# Designing a minibinder against MsrP

The target is the protein-methionine-sulfoxide reductase catalytic subunit MsrP from Chromobacterium violaceum.

Target sequence: ANDKPNSLKDITSYNNFYEFGTDKSDPAENAHTLRARPWSVLVDGEVAKPRRFSIEELLKFPLEERVYRLRCVEGWSMVIPWVGFPLASLIKQMNPTSRAKYVAFETLQRPSEMPGQRQAVLDWPYREGLRIDEVMHPLAILAVGLYGNALPNQNGAPIRLVVPWKYGFKSIKSIVRIRLQETMPATSWNMANAHEYGFYSNVNPDVDHPRWSQASERRIGEFFKRKTLPFNGYAEQVAGLYRGMDLRKNF

Starting binder sequence: MLEELDRLADAIAEINWMNPDPEVVKADLGEVLSRYPRLVPEDLKREILASFDDWAEEFERMGRSRADLKRVFIENLRRYLRERIAAQ

Co-folded model of the target and the binder:
Amino acid sequence: ANDKPNSLKDITSYNNFYEFGTDKSDPAENAHTLRARPWSVLVDGEVAKPRRFSIEELLKFPLEERVYRLRCVEGWSMVIPWVGFPLASLIKQMNPTSRAKYVAFETLQRPSEMPGQRQAVLDWPYREGLRIDEVMHPLAILAVGLYGNALPNQNGAPIRLVVPWKYGFKSIKSIVRIRLQETMPATSWNMANAHEYGFYSNVNPDVDHPRWSQASERRIGEFFKRKTLPFNGYAEQVAGLYRGMDLRKNF
Amino acid sequence: MLEELDRLADAIAEINWMNPDPEVVKADLGEVLSRYPRLVPEDLKREILASFDDWAEEFERMGRSRADLKRVFIENLRRYLRERIAAQ
Repeated sequence: ANDKPNSLKDITSYNNFYEFGTDKSDPAENAHTLRARPWSVLVDGEVAKPRRFSIEELLKFPLEERVYRLRCVEGWSMVIPWVGFPLASLIKQMNPTSRAKYVAFETLQRPSEMPGQRQAVLDWPYREGLRIDEVMHPLAILAVGLYGNALPNQNGAPIRLVVPWKYGFKSIKSIVRIRLQETMPATSWNMANAHEYGFYSNVNPDVDHPRWSQASERRIGEFFKRKTLPFNGYAEQVAGLYRGMDLRKNF
Repeated sequence: MLEELDRLADAIAEINWMNPDPEVVKADLGEVLSRYPRLVPEDLKREILASFDDWAEEFERMGRSRADLKRVFIENLRRYLRERIAAQ
């Protein structure tokens, strides 16, 4: 198709990762202070038995390359060759209870290693969430690498969520906790400004941000803008998850 | 064509990027582009000028400087035109 991957330089030097600063170049400059090992992820909540996974254990899942579009809510985009495994593979191992309706994710809070957390830009730690059927969809992955190598710190080492049909802020970085729960989780951007950032945040060219259009996007490295596709071009695979929902109301 | 592209990029760099009115900058850009019709046919010129509006609006919204706009615009335009030349 027309999904030529962005260069490693583009992917590793232009990032939103406010734990390391708010400029797009800040994460590449500042993320070296993050210690990505040792690392563990606690999986708990509406599961049979809570479990803490080391990064080494998580790397034992069968890894796949997934070349996905990434569309930032700010209107830029990239194509990134992730290495990871289906999130569903991990969640199935945990035997969710019937009360598990949502999954909440939490980034590391460690200001000594994540200096942007010393500023009250967001209510730290960074939190995101998904509905359980979104989590179980085959396109949702936990990424542990890109371009065949371990995930660079500025890209969310050692493990991050990638949900390619949603705006990039939903794809939470440097995960330390995954919690299955009955209620919709509070999420960081929604808490910061619910008028601008909802829970679902599916890419939708027909629903503008209050301060800018979402109808087009700038692919990093391209001079002319592209039309933004519904669900970031994954509509055939994922639109069914939202059948019957008012997607303007549920942005 | 690559030598001509370098001359175009230099000429674009020499317009008055610091003029506070982006429409004046755009007009100067249009004039420079008109001098290179082999690289930039008339329909492509119109597209590049429309794109300038998008680039300028984005940089203003993000609080980025005119010096950054100049550098990034020229870098991306040069890359685009180089790829266009290679595709011919």

However plausible they seem, the structures and binding effects described here are computed predictions, not measurements.

## The helices facing target F223

Binder W55, on helix 3, rests against target R218 and F223 and hydrogen bonds to the F223 backbone. What does the change W55H do?

It is predicted to boost binding, and this variant becomes the working design. H55 still touches both residues but gives up the backbone hydrogen bond. Elsewhere, binder E58 settles against R218, binder R61 hydrogen bonds to the backbone of target E74, and binder N76 meets target G221. The smaller ring may let neighboring side chains fit more closely.

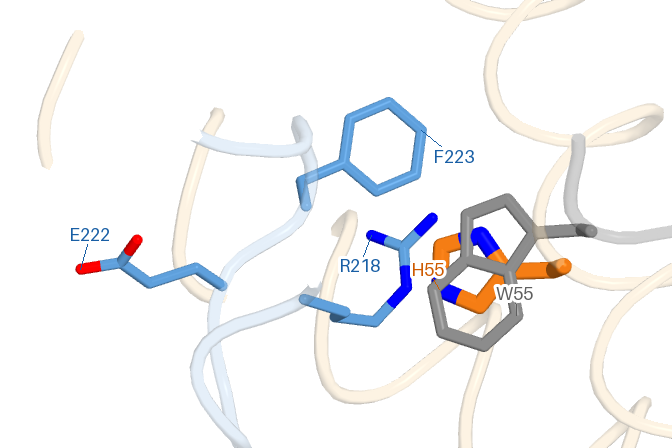
W55H with target R218, E222 and F223, showing the old side chain in gray, the new one in orange and the target residues in blue. In every panel, a dashed line is a polar contact in that particular model; only those that persist from model to model count as bonds in the text.

Binder L77 touches target F223 from helix 4. How does the design fare when L77Y puts an aromatic ring there?

The variant is expected to be a much weaker binder than the working design, so L77 stays. No reliable bound arrangement emerges, leaving the new contacts unknown. Tyrosine may be too bulky or too polar for the space beside F223.

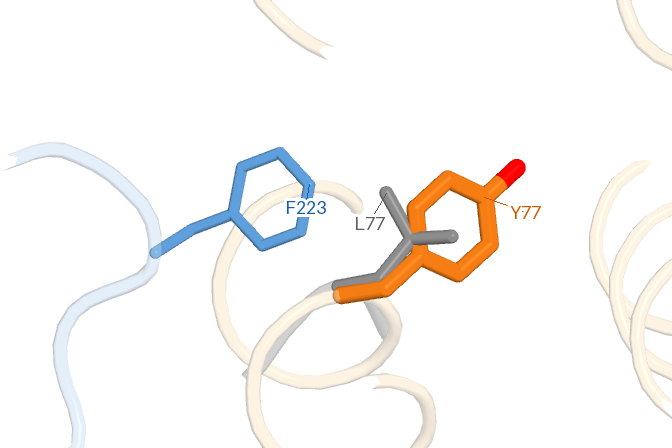
L77Y beside target F223.

Binder E58 lies against target R218 and forms salt bridges with it and with target K225. What follows from reversing its charge with E58R?

This is predicted to destabilize the complex severely, and E58 is kept. The variant cannot be placed on the target with confidence. The likely cause is electrostatic, since arginine would replace attraction to these positive side chains with repulsion.

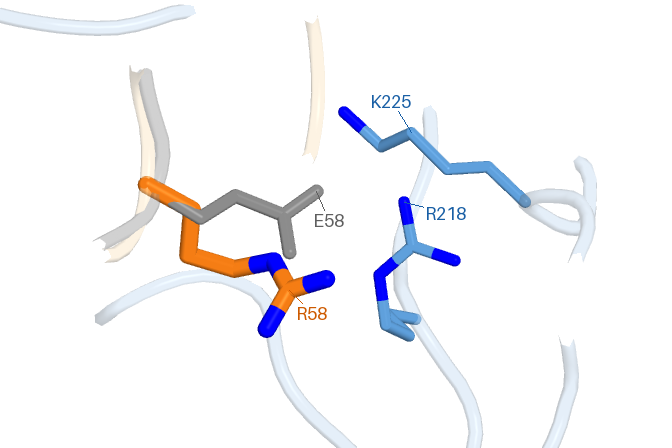
E58R overlaid on the working design's pose, with target R218 and K225.

On helix 4, binder N76 lies along target G221, E222 and F223. Does it matter if N76D turns its amide into a carboxylate of similar size?

The change is predicted to diminish binding and is set aside. D76 touches G221 and F223 but no longer E222, and binder Y80 loses contact with F223. Repulsion from the acidic E222 could be shifting the way this helix meets the loop.

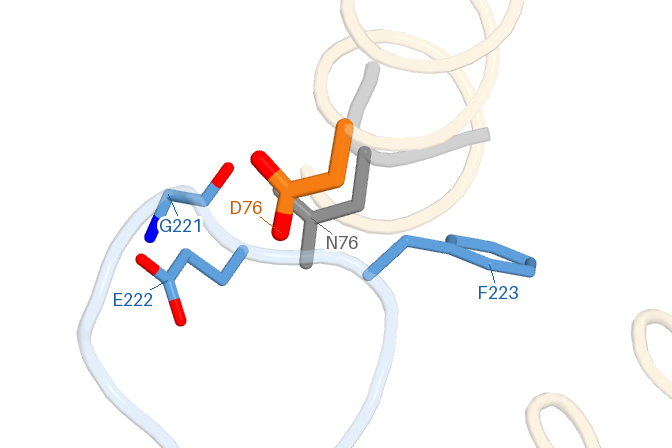
N76D with target G221, E222 and F223.

Binder Y80 sits against target F223 and F224. What is the effect of removing its hydroxyl with Y80F?

Predicted binding is essentially unchanged, and the working design retains Y80. F80 touches the same target phenylalanines, which suggests that the ring does the work and the hydroxyl adds little.

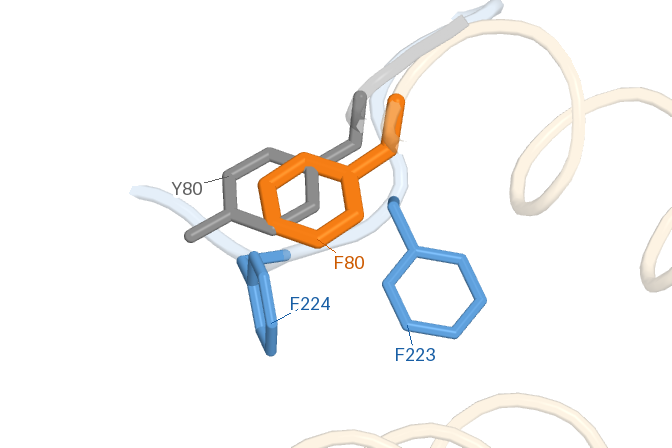
Y80F next to target F223 and F224.

Binder S51, on helix 3, hydrogen bonds to the backbone of target F223 and contacts both F223 and F224. What happens when S51Y brings another ring near them?

A large drop in binding is predicted, so serine remains. The modelling finds no dependable pose. A side chain as short as serine must be close to the target to reach its backbone, so tyrosine probably both breaks the hydrogen bond and crowds the loop.

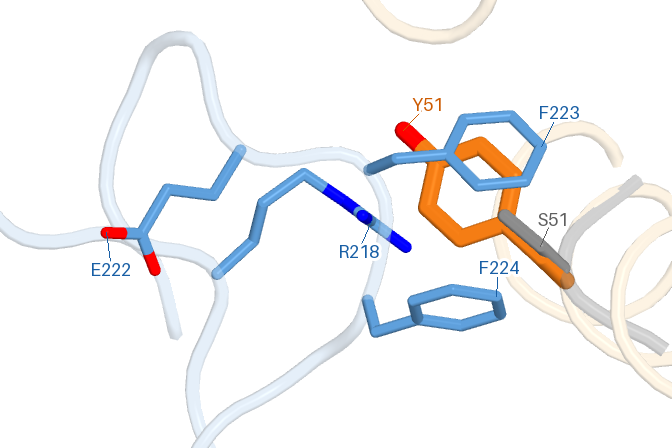
S51Y superimposed on the working design's pose, with target R218, E222, F223 and F224.

Binder F73, on helix 4, also contacts target F223. How does F73I, which exchanges its ring for a branched hydrocarbon, compare?

It is predicted to diminish binding sharply and is not carried forward. The bound geometry is too uncertain to describe. Isoleucine is also hydrophobic, so the loss may reflect its shorter reach and lack of a flat aromatic face.

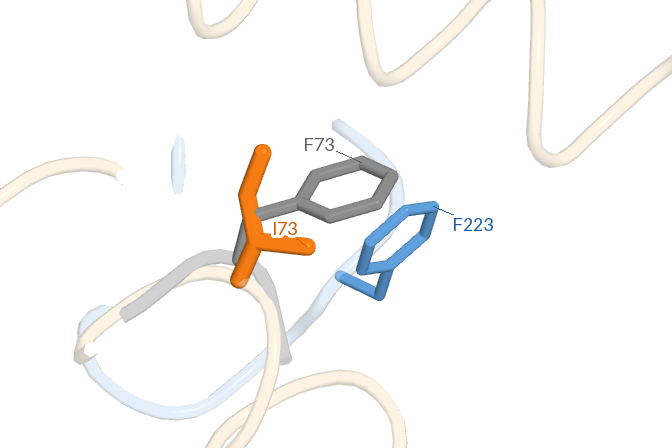
F73I near target F223.

Back at binder S51, with its backbone hydrogen bond to target F223 and its contacts with F223 and F224, what does S51W give?

This variant is expected to be a far weaker binder, and S51 again stays. As with tyrosine, no convincing complex is found. Both trials suggest a tight space that suits a small hydrogen-bonding residue, though they cannot separate the cost of bulk from that of losing the bond.

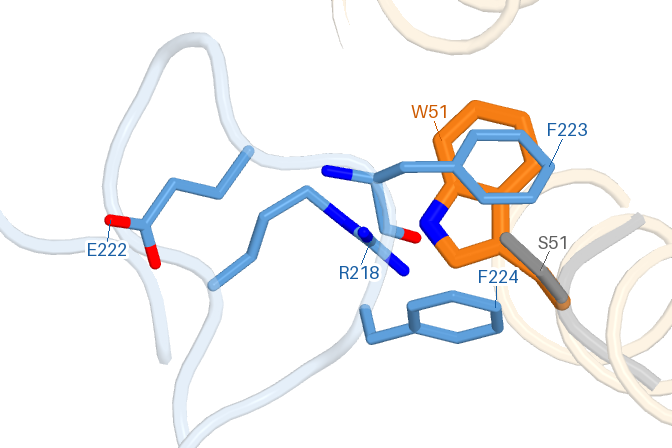
S51W placed on the working design's pose, with target R218, E222, F223 and F224.

## Helix 2, outside the contact surface

Binder D28 has no persistent contact with the target. What comes of D28E, which lengthens the side chain by a methylene group and keeps its charge?

The change is predicted to stabilize the complex greatly, and it joins W55H in the working design. E28 has no persistent target contact either, so the contacts do not explain the result. Glutamate generally favors helices more than aspartate does and might steady the binder's fold, but that is conjecture.

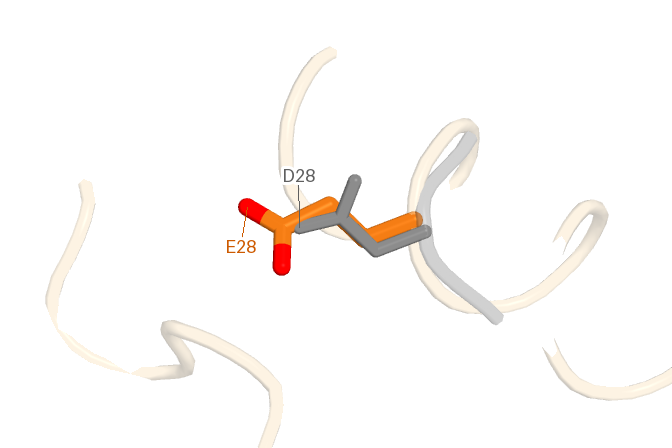
D28E, with no target residue near enough to be drawn.

## Around target R218 and E74

In the working design as it now stands, binder H55 hydrogen bonds to target R218 and rests against R218 and F223. What does H55Y do to the complex?

It is predicted to destabilize it, so histidine is retained. Y55 keeps those interactions and adds a hydrogen bond to the F223 backbone, while binder L44 gains contact with target F224. However, binder E58 no longer nestles against R218, and binder M62 parts from target E74. As with tryptophan, the larger ring seems to gain a local bond at the expense of the fit farther along helix 3.

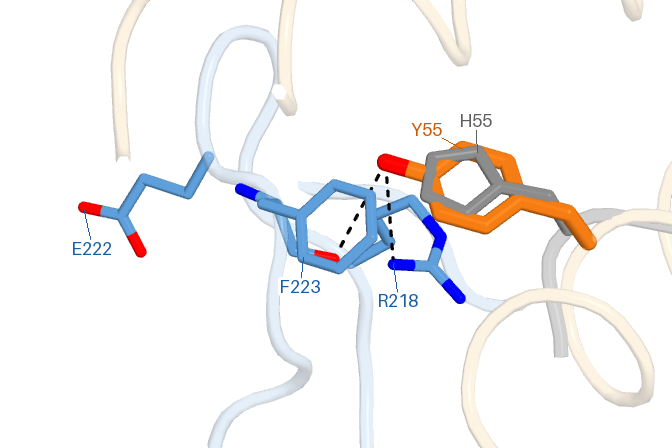
H55Y with target R218, E222 and F223.

Suppose the same histidine, bonded to target R218 and touching F223, is replaced by a long, positive side chain. How does H55R fare?

The result is expected to be a much weaker binder, and H55 stays. R55 hydrogen bonds to the backbone of target E222 and F223, but it also lies against R218, bringing like charges together. Binder L44 gains contact with target F224, while binder D54 and E58 lose their packing against K225 and R218, respectively, and binder R61 loses its bond to the E74 backbone. Repulsion and added length probably outweigh the new hydrogen bonds.

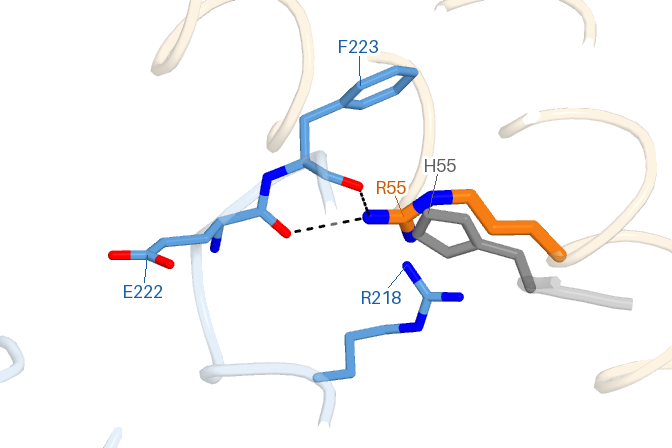
H55R alongside target R218, E222 and F223.

Binder M62, toward the end of helix 3, leans on target E74. What is the effect of the shorter, branched side chain in M62V?

This change is predicted to diminish binding and is dropped. V62 touches E74 and also target K24, yet binder H55 loses its hydrogen bond to R218. Binder E58 loses both its packing against R218 and its salt bridge to K225. Valine's rigid shape may seat the helix less well than flexible methionine does.

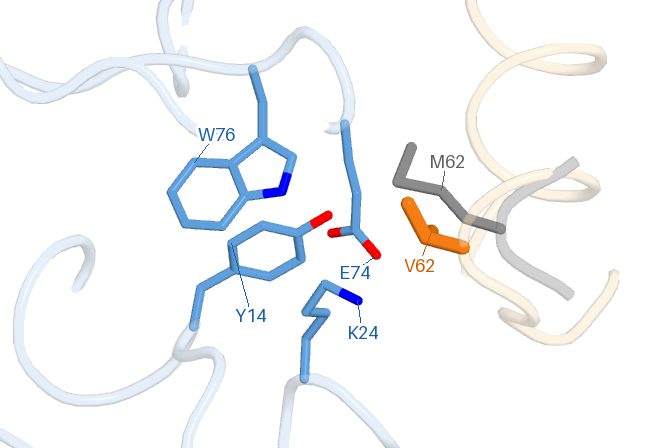
M62V among target Y14, K24, E74 and W76.

## The aromatic loop and the E74 contact

Binder Y80 meets the rings of target F223 and F224. Does enlarging it with Y80W make a difference?

The complex is predicted to be about as stable as before, and Y80 remains in the working design. W80 touches both rings, although binder R79 no longer rests against target G221. Together with Y80F, this trial suggests that the position accepts aromatic side chains of different sizes.

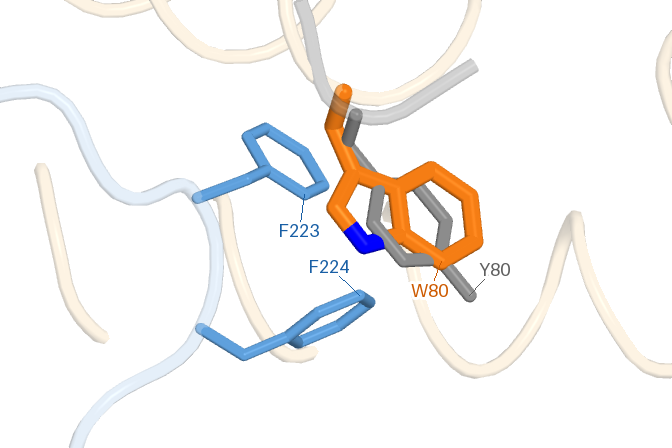
Y80W beside target F223 and F224.

Binder M62 contacts target E74, an acidic residue. What happens when M62R places a positive charge there?

It is predicted to diminish binding greatly, so methionine is kept. R62 touches E74 without forming a salt bridge, and the hydrogen bond between binder H55 and target R218 disappears. These small differences only partly account for so large an effect. With valine also disfavored, the site may prefer a side chain that is both flexible and uncharged.

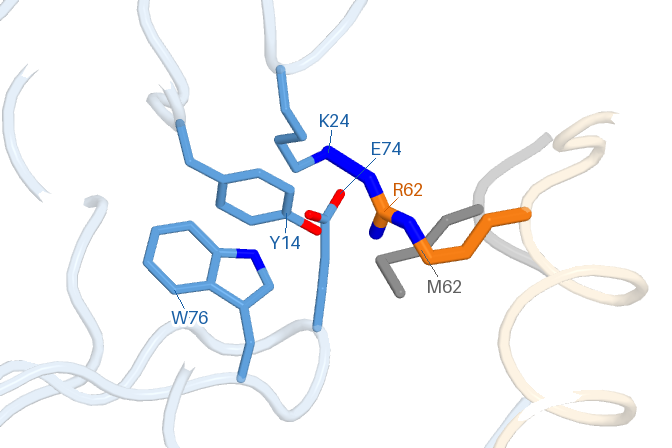
M62R with target Y14, K24, E74 and W76.

Binder N76 follows the target loop across G221, E222 and F223. How does the broad ring introduced by N76W affect the design?

The change is predicted to destabilize the complex substantially and is not adopted. The binder's new tryptophan touches E222, F223 and F224 but leaves G221. Binder L77 loses its packing against F223, binder R79 its packing against G221, and binder E58 its salt bridge to K225. The ring may wedge the surfaces apart. Given the aspartate result as well, a compact, neutral residue appears to fit best.

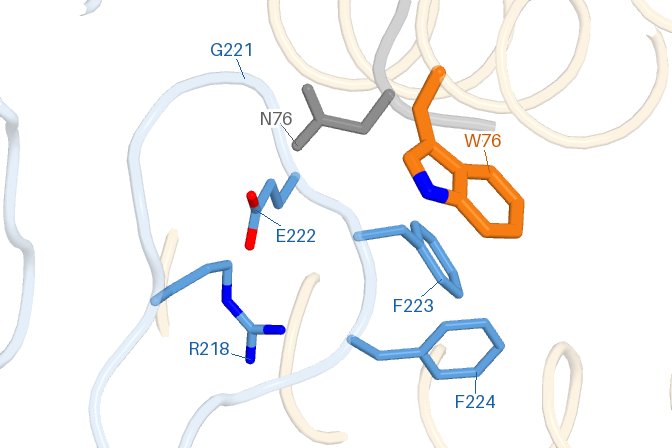
N76W with target R218, G221, E222, F223 and F224.

Binder F73 presents its ring to target F223. What results from F73L, whose side chain branches farther from the backbone than isoleucine's?

A far weaker binder is expected, and F73 is retained. L73 still reaches F223 and binder L44 gains contact with F224, but binder Y80 separates from F223 and binder M62 from target E74. Since neither aliphatic replacement serves, the size and flat shape of phenylalanine probably help position F223 for its other partners.

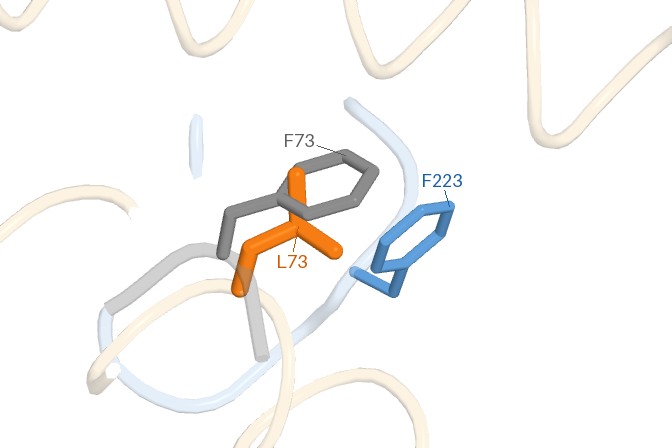
F73L next to target F223.

## The whole interface

The best design overall carries W55H and D28E and is expected to be a much stronger binder than the starting design. Its interface is modelled with confidence.

Final binder sequence: MLEELDRLADAIAEINWMNPDPEVVKAELGEVLSRYPRLVPEDLKREILASFDDHAEEFERMGRSRADLKRVFIENLRRYLRERIAAQ

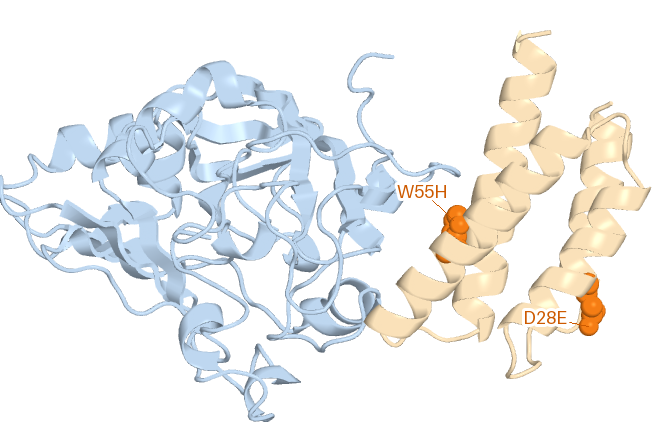
The final complex, with the target in pale blue, the binder in pale orange and the side chains changed by D28E and W55H as orange spheres.

The predictions favor a binder that closely surrounds target F223, here with I48, S51 and H55 from helix 3 and F73, N76, L77 and Y80 from helix 4. Among the residues tried, they prefer a small hydrogen-bonding serine at 51, phenylalanine at 73, a neutral asparagine at 76 and leucine at 77. Position 80, which also covers target F224, accepts tyrosine, phenylalanine or tryptophan about equally.

Opposite the positive target residues R218 and K225, they favor a negative side chain at 58 and the compact ring of histidine at 55. Methionine is preferred at 62, beside target E74, and glutamate at 28 despite its lack of a lasting target contact. Binder E47, I48, D54, R61, R64 and R79 also touch the target in the final model, but no trial tests their preferences.

The predictions argue against large rings at 51, 76 and 77, branched aliphatic residues at 73, a negative charge at 76, valine at 62, rings larger than histidine's at 55, and arginine at 55, 58 or 62. They tend to favor preserving the fit along both helices over adding a local contact that disturbs it.